Scientist: The target is a CARD domain-containing protein from Salmonidae: LPGCSRELTDFKKYKHFVDHHRTALIDRVSQVEPLLDRLLERGIIIQNAYSEVRANRTNQKKMRELFDGPLKACGPKGKDIFLDILMDLEPFLISDLKGE
The starting binder is a nanobody: QVQLQESGGGLVQAGGSLRLSCAASGITVSTYASAWYRQTPGKQRERIAIITSSGKAHYVDSVKGRFTISRDDAKNTMYLQMNSLIPEDTAVYYCNLFDLYYVDGGDFWGRGTQVTVSS

In silico complex, binder last:
């Protein structure tokens, strides 16, 4: 890579917001089906994963399967997109979690 | 050193408009999510608007349609356009920058600017 500020990430960026707040997101995200629709649209999850997650009966189980499957497999950019979608759907949940 | 400075507050008659600015130094606004909060005496600070680093804006119902949050990356400044003001909008308004994606990335606040809406 060019001489960009790679050293800045070594001592600060250990935990993505989505991973840190896994439990709260599983418990509190209410618009799970719109979230899944947008994840499919953006190519973050594929049709099989989308269908498998949707087959769960509760939002908590859907979110848990999403975290344990496709979200675990995506890189940091996929997690950024996931959080961007959550900001669109549930912006004040995200800002509450960021505020403590 | 990071500093956020709000400006544009003041006294305005009901139905009027104000534009608040939040100029940042020591930090690049476009890499953070931004919010405006307001606080009336005796009450907790209320988040009223958020703009993400990608530029998407979100509002609480009480200001939706009347207030617009925006950002000018070239000036390293964010704004709150407040239209159709009502006396209930009277408060101290604070700007806030925070790292949306990483938990230890920063959380910065301005000192506030007073907005007073007379009837």
């Amino acid at each position: 890579l060019p001489g960009c500020s790679r050293e800045l990430t070594d001592f600060k960026k250990y935990k993505h917001f989505v991973d840190h707040h896994r439990t709260a997101l599983i418990d509190r995200v209410s618009q799970v089906e719109p979230l899944l629709d947008r994840l499919l649209e953006r190519g973050i999850i594929i049709q099989n994963a989308y269908s498998e997650v949707r087959a769960n009966r509760t939002n908590q189980k859907k979110m848990r399967e999403l975290f344990d499957g496709p979200l675990k497999a995506c890189g940091p950019k996929g997690k950024d997109i996931f959080l961007d979608i959550l900001m669109d759907l549930e912006p004040f949940l995200i800002s509450d979690l960021k505020g403590e | 050193q990071v500093q956020l400075q709000e400006s544009g507050g003041g006294l305005v008659q009901a139905g009027g408009s104000l534009r608040l600015s939040c100029a940042a130094s020591g930090i690049t606004v476009s890499t953070y999510a931004s919010a405006w909060y307001r606080q009336t005496p005796g009450k907790q600070r209320e988040r009223i608007a958020i703009i993400t680093s990608s530029g998407k804006a979100h509002y609480v119902d009480s200001v939706k349609g009347r207030f617009t949050i925006s950002r000018d990356d070239a000036k390293n400044t964010m704004y709150l356009q407040m239209n159709s003001l009502i006396p209930e909008d009277t408060a101290v308004y604070y700007c806030n920058l925070f790292d949306l994606y990483y938990v230890d990335g920063g959380d910065f606040w301005g000192r506030g600017t007073q907005v007073t809406v007379s009837s």
How does it sit?

Colleague: All structures and binding effects here are computed, not measured, and the nanobody is numbered sequentially along its chain. It lies against a mostly helical surface. CDR3 reaches target residues K15 to F17, H20, D80, L83, D84, M87 and K98. CDR2 covers the target's M87, D88, P91 and F92, while framework residues R47 and V60 also meet F92, with R47 bonding to S95 and D96.

Scientist: Could I50L, in CDR2, boost binding?

Colleague: No, it is predicted to reduce it. Binder I50 rests against the target's M87 and F92, and with leucine no reliable pose emerges. Leucine is equally greasy but branches farther from the backbone, so shape may matter here.

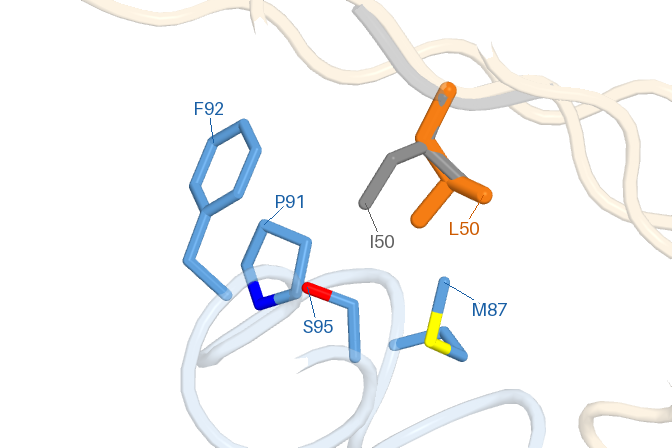
I50L, laid onto the earlier design's pose, near target M87, P91 and F92, with the old side chain gray, the new one orange and target residues blue. Each close-up shows one of several predicted models, with close polar atoms joined by dashes; the text goes by what most predictions agree on, which may be fewer bonds.

Scientist: Is the I50M mutant tighter or looser?

Colleague: Looser, in the prediction, and again its placement is uncertain. Flexible methionine may lack the compact shape that isoleucine presents to the target's M87 and F92.

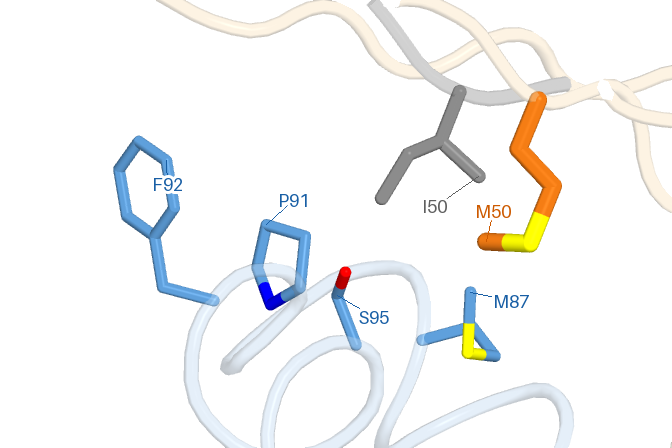
I50M beside target M87, P91 and F92.

Scientist: Does Y101K, in CDR3, weaken binding?

Colleague: Yes, it is predicted to. Binder Y101 lies against the target's D80, L83 and D84, hydrogen-bonds to D84, and pairs its backbone with F17. Lysine might seem suited to those acids, but it yields no dependable pose. Charge apparently cannot replace the tyrosine.

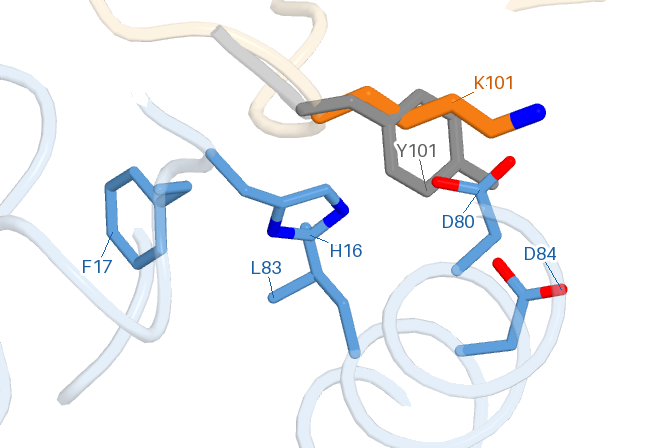
Y101K among target F17, D80, L83 and D84.

Scientist: Is K56T, in CDR2, a gain or a loss?

Colleague: A wash, as modelled. Both side chains only graze the target's D88, so there seems little to lose. We keep lysine.

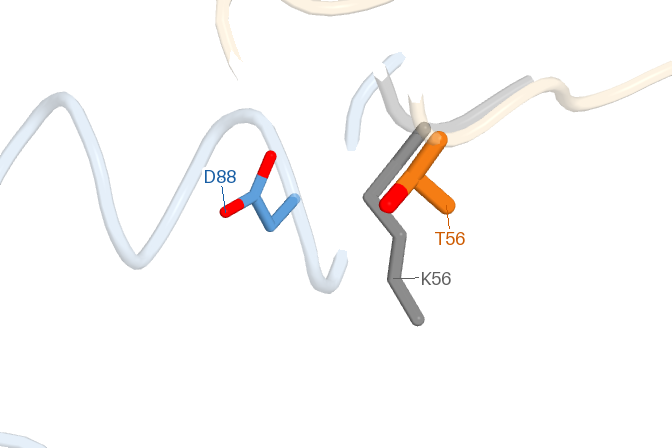
K56T near target D88, with the old binder laid onto the new pose.

Scientist: With D99S, in CDR3, is binding tightened or loosened?

Colleague: Loosened, the predictions suggest. Binder D99 hydrogen-bonds through its backbone to the target's K98. Serine has the same backbone, yet no trustworthy pose forms, so that contact doesn't explain it. Perhaps aspartate shapes the loop or complements nearby positive charge.

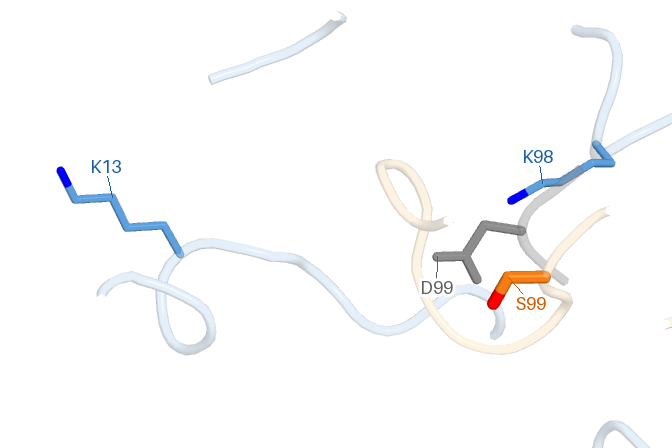
D99S near target K13 and K98.

Scientist: What happens if I introduce Y101I?

Colleague: Predicted binding decreases, with no settled pose. Isoleucine is hydrophobic, but it probably cannot span the target's D80, L83 and D84 as the ring does, and it has no hydroxyl to offer D84.

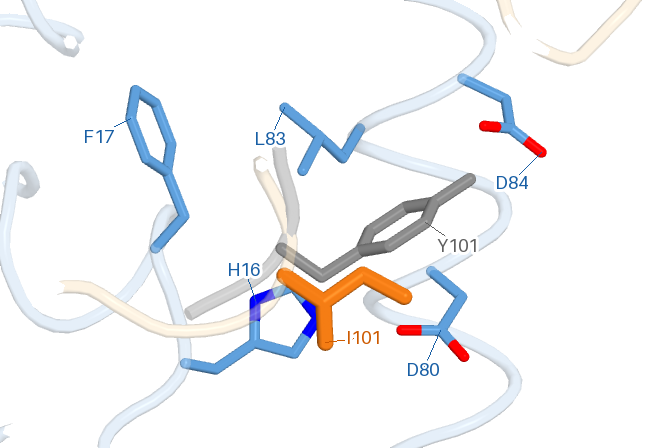
Y101I among target F17, D80, L83 and D84.

Scientist: Could L100I, also in CDR3, boost binding?

Colleague: Yes, it is predicted to. Isoleucine keeps leucine's contacts with the target's L83 and M87 and also reaches I94, suggesting a better fit to this hydrophobic patch. Elsewhere, binder T52 and S54 gain hydrogen bonds to D88, and F98 meets M87. The L100I mutant becomes the working design.

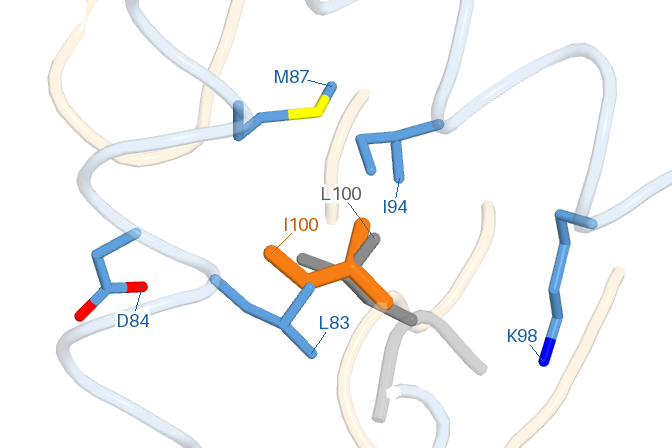
L100I beside target L83, M87 and I94.

Scientist: Relative to that, is T52R, in CDR2, tighter or looser?

Colleague: Looser, by prediction. Threonine touches the target's M87 and hydrogen-bonds to D88. Arginine keeps M87, forms a salt bridge with D88 and bonds to the backbone of D84. But binder R47 loses its packing against F92, and I50 loses both P91 and F92. Accommodating the long side chain seems to cost more than the salt bridge returns.

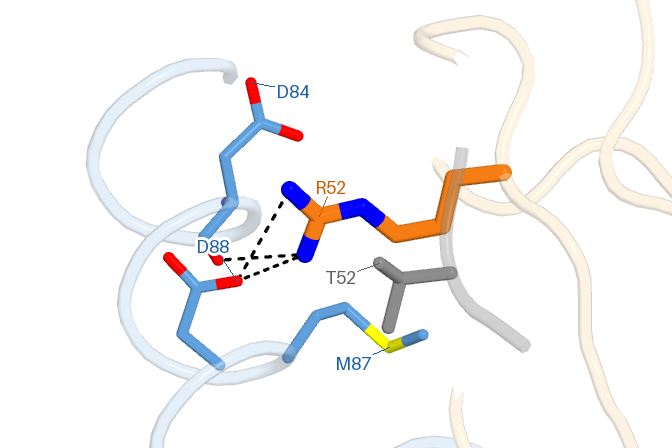
T52R beside target D84, M87 and D88.

Scientist: Does Y101R weaken binding?

Colleague: Yes, greatly, in the model. Arginine retains the backbone pairing with the target's F17 and the contact with D80, but loses L83, D84 and a backbone bond to H16. A new bond from binder G105 to K98 does not compensate. As with lysine, positive charge seems a poor substitute for tyrosine's fit.

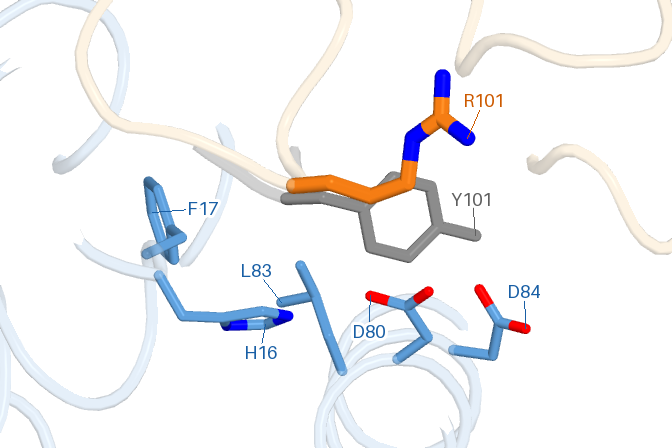
Y101R among target H16, F17, D80, L83 and D84.

Scientist: Is I100V a gain or a loss?

Colleague: A predicted loss. Valine still touches the target's L83, M87 and I94, and binder G105 gains a backbone bond to K98, so the contacts don't account for it. Being a carbon smaller, valine may fill the patch less snugly.

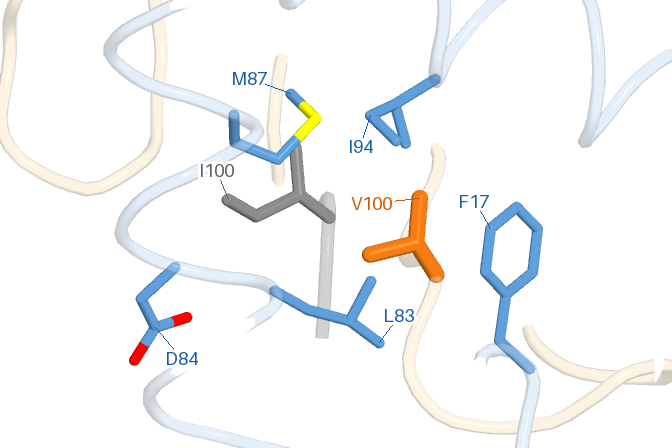
I100V beside target L83, M87 and I94.

Scientist: With H58F, in CDR2, is binding tightened or loosened?

Colleague: Tightened, as computed. In the working design, histidine touches the target's P91 and F92 and hydrogen-bonds to the backbone of D88. Phenylalanine lies against all of these, while binder K56 takes over bonding to that backbone. A nonpolar ring plausibly suits the proline and phenylalanine better. H58F joins the working design.

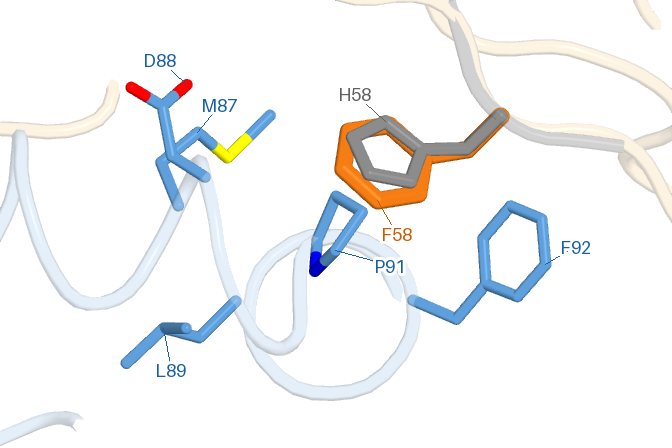
H58F beside target D88, P91 and F92.

Scientist: And if I introduce Y101L?

Colleague: Predicted binding falls sharply, and the binder cannot be placed with any certainty. Leucine offers neither tyrosine's flat surface for the target's D80, L83 and D84 nor its hydrogen bond to D84, so hydrophobicity alone appears insufficient.

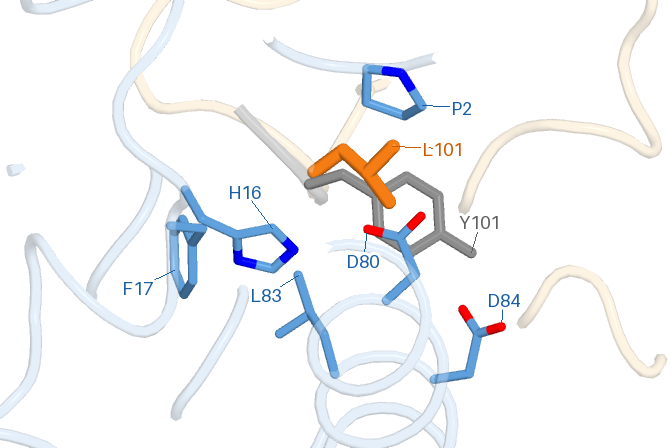
Y101L among target F17, D80, L83 and D84.

Scientist: Could D107N, in CDR3, boost binding?

Colleague: Yes, the prediction is that it does. Aspartate has no lasting contact with the target, whereas asparagine settles against the target's K98. It is not obvious why removing a negative charge should help beside a lysine; perhaps the neutral amide is easier to tuck into the interface. D107N is carried forward too.

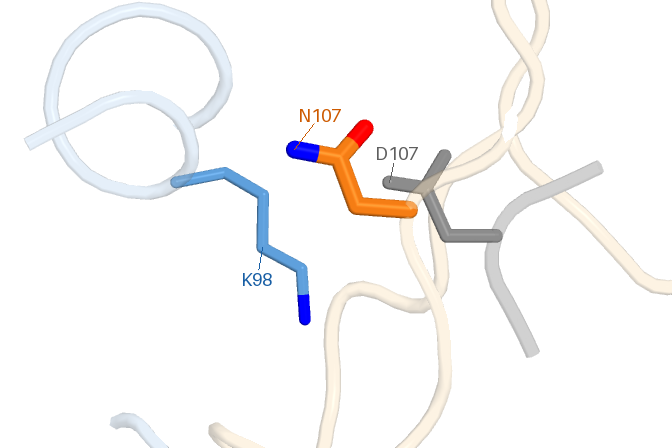
D107N beside target K98.

Scientist: Is the T52S mutant tighter or looser?

Colleague: Neither; its predicted affinity about matches the working design's. There, threonine simply touches the target's M87. Serine, lacking the methyl group, gives that up and hydrogen-bonds to D88, seemingly an even trade. Threonine stays.

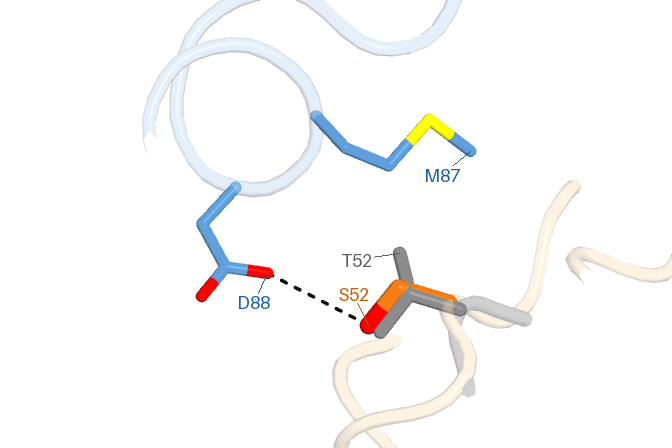
T52S beside target M87 and D88.

Scientist: Does F58I weaken binding?

Colleague: Yes, by a large predicted margin. Isoleucine still touches the target's P91 and F92 but loses D88, and binder R47 loses its hydrogen bond to the backbone of F92. With histidine and phenylalanine both faring better, this position seems to need a ring's breadth.

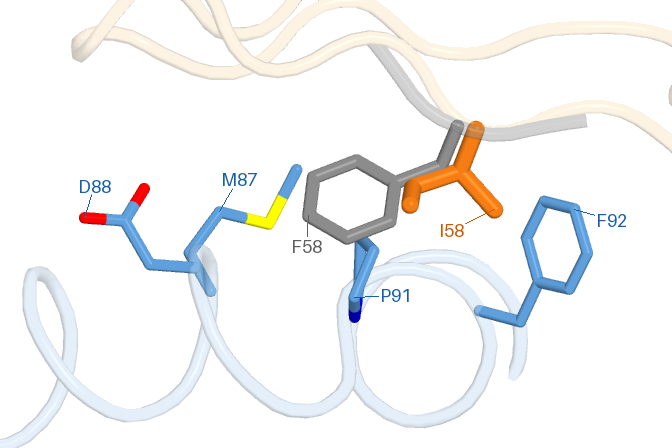
F58I beside target D88, P91 and F92.

Scientist: Is Y101F a gain or a loss?

Colleague: A large loss, as modelled. Phenylalanine keeps the backbone bonds to the target's H16 and F17 and the packing against D80, L83 and D84. Only the hydrogen bond to D84 disappears. Since this edit removes just the hydroxyl, it is the clearest evidence that the bond matters, and every earlier replacement here lacks that hydroxyl too.

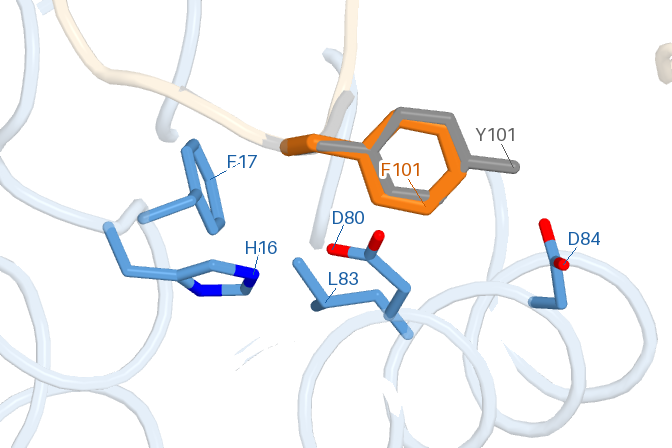
Y101F among target H16, F17, D80, L83 and D84.

Scientist: With A57P, in CDR2, is binding tightened or loosened?

Colleague: Neither, by the look of the prediction. Alanine and proline both lack any persistent target contact, and the loop apparently tolerates the stiffer backbone. We keep alanine.

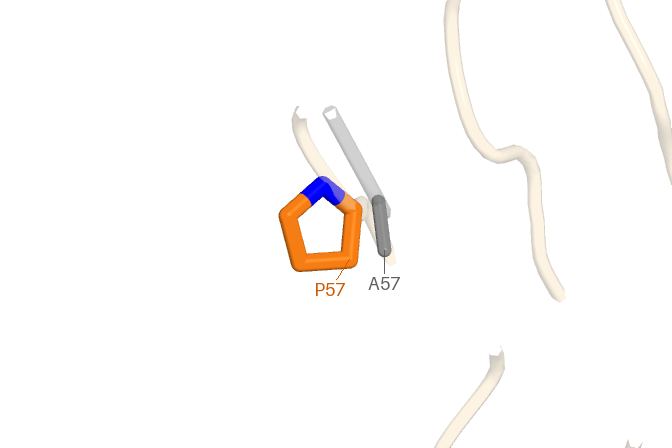
A57P, with no target residue close enough to be drawn.

Scientist: What happens with D104F, in CDR3?

Colleague: Binding is predicted to decrease. Aspartate touches the target's Y14, while phenylalanine leaves it and meets K12. This stretch of the target is rich in lysines, so a small acid may suit it better than a bulky nonpolar ring.

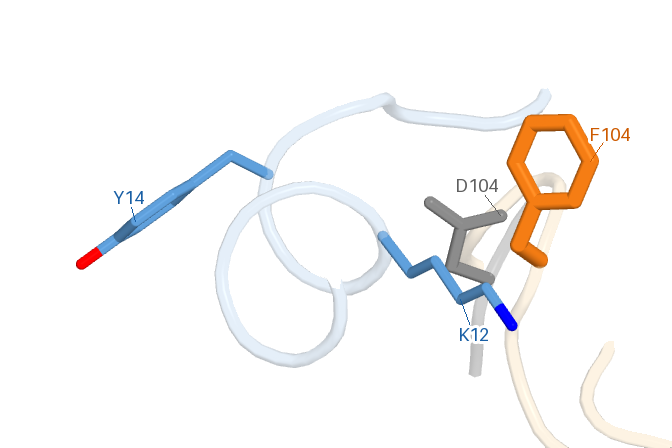
D104F near target K12 and Y14.

Scientist: Could S34A, in CDR1, boost binding?

Colleague: No, predicted binding stays about level. Neither residue holds a contact with the target. Binder R47 loses its bond to the backbone of target F92, and S54 and K56 lose theirs to D88, so those bonds may be dispensable, though the contacts leave the result unexplained. Serine stays.

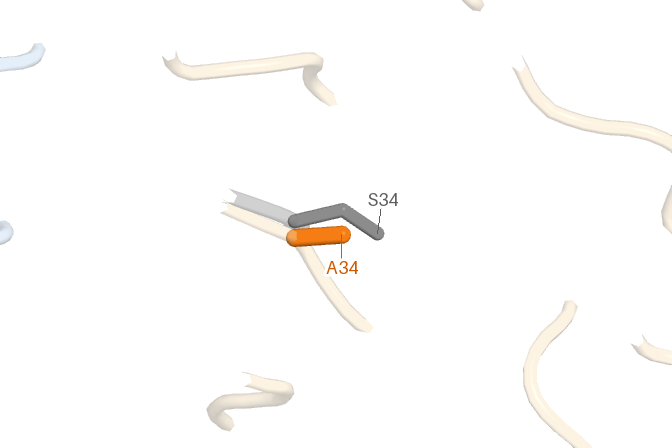
S34A, with no target residue close enough to be drawn.

Scientist: Which design is best overall?

Colleague: The working design with H58F+L100I+D107N, which is predicted to bind far better than the start and has a confidently modelled interface.
Its sequence is: QVQLQESGGGLVQAGGSLRLSCAASGITVSTYASAWYRQTPGKQRERIAIITSSGKAFYVDSVKGRFTISRDDAKNTMYLQMNSLIPEDTAVYYCNLFDIYYVDGGNFWGRGTQVTVSS

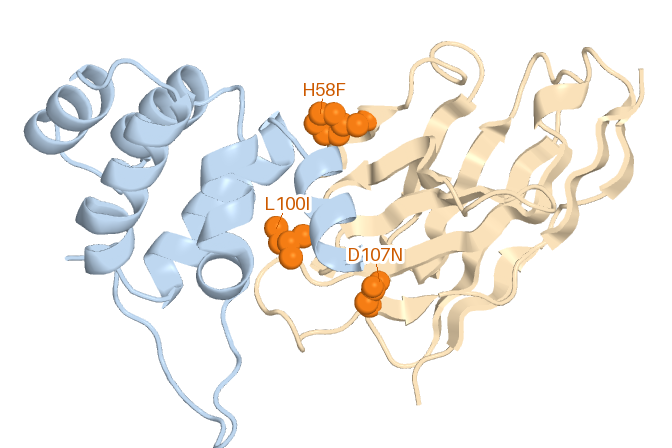
The whole final complex, with the target pale blue, the binder pale orange and the side chains that differ from the start as orange spheres.

Scientist: So what does this target want from a binder?

Colleague: The predictions favor closely fitted hydrophobic side chains with a precise polar anchor. That anchor is tyrosine at binder position 101, its ring against the target's D80, L83 and D84, its hydroxyl bonded to D84, and its backbone paired with F17. They favor isoleucine at 100 for the target's L83, M87 and I94, isoleucine at 50 for P91 and F92, and phenylalanine at 58 across D88, P91 and F92.

Around that core, they favor a small hydroxyl-bearing residue at 52, aspartate at 99 and 104, and asparagine at 107 beside the target's K98. Binder R47 bridges to the target's D96, though no mutant tests it. Positions 34, 56 and 57 tolerate the edits tried.

They disfavor long positive side chains at 52 or 101, however inviting the target's acids look, as well as losing the ring at 58 or adding one at 104. Even conservative edits deserve caution: leucine or methionine at 50, valine at 100 and phenylalanine at 101 all lower predicted binding.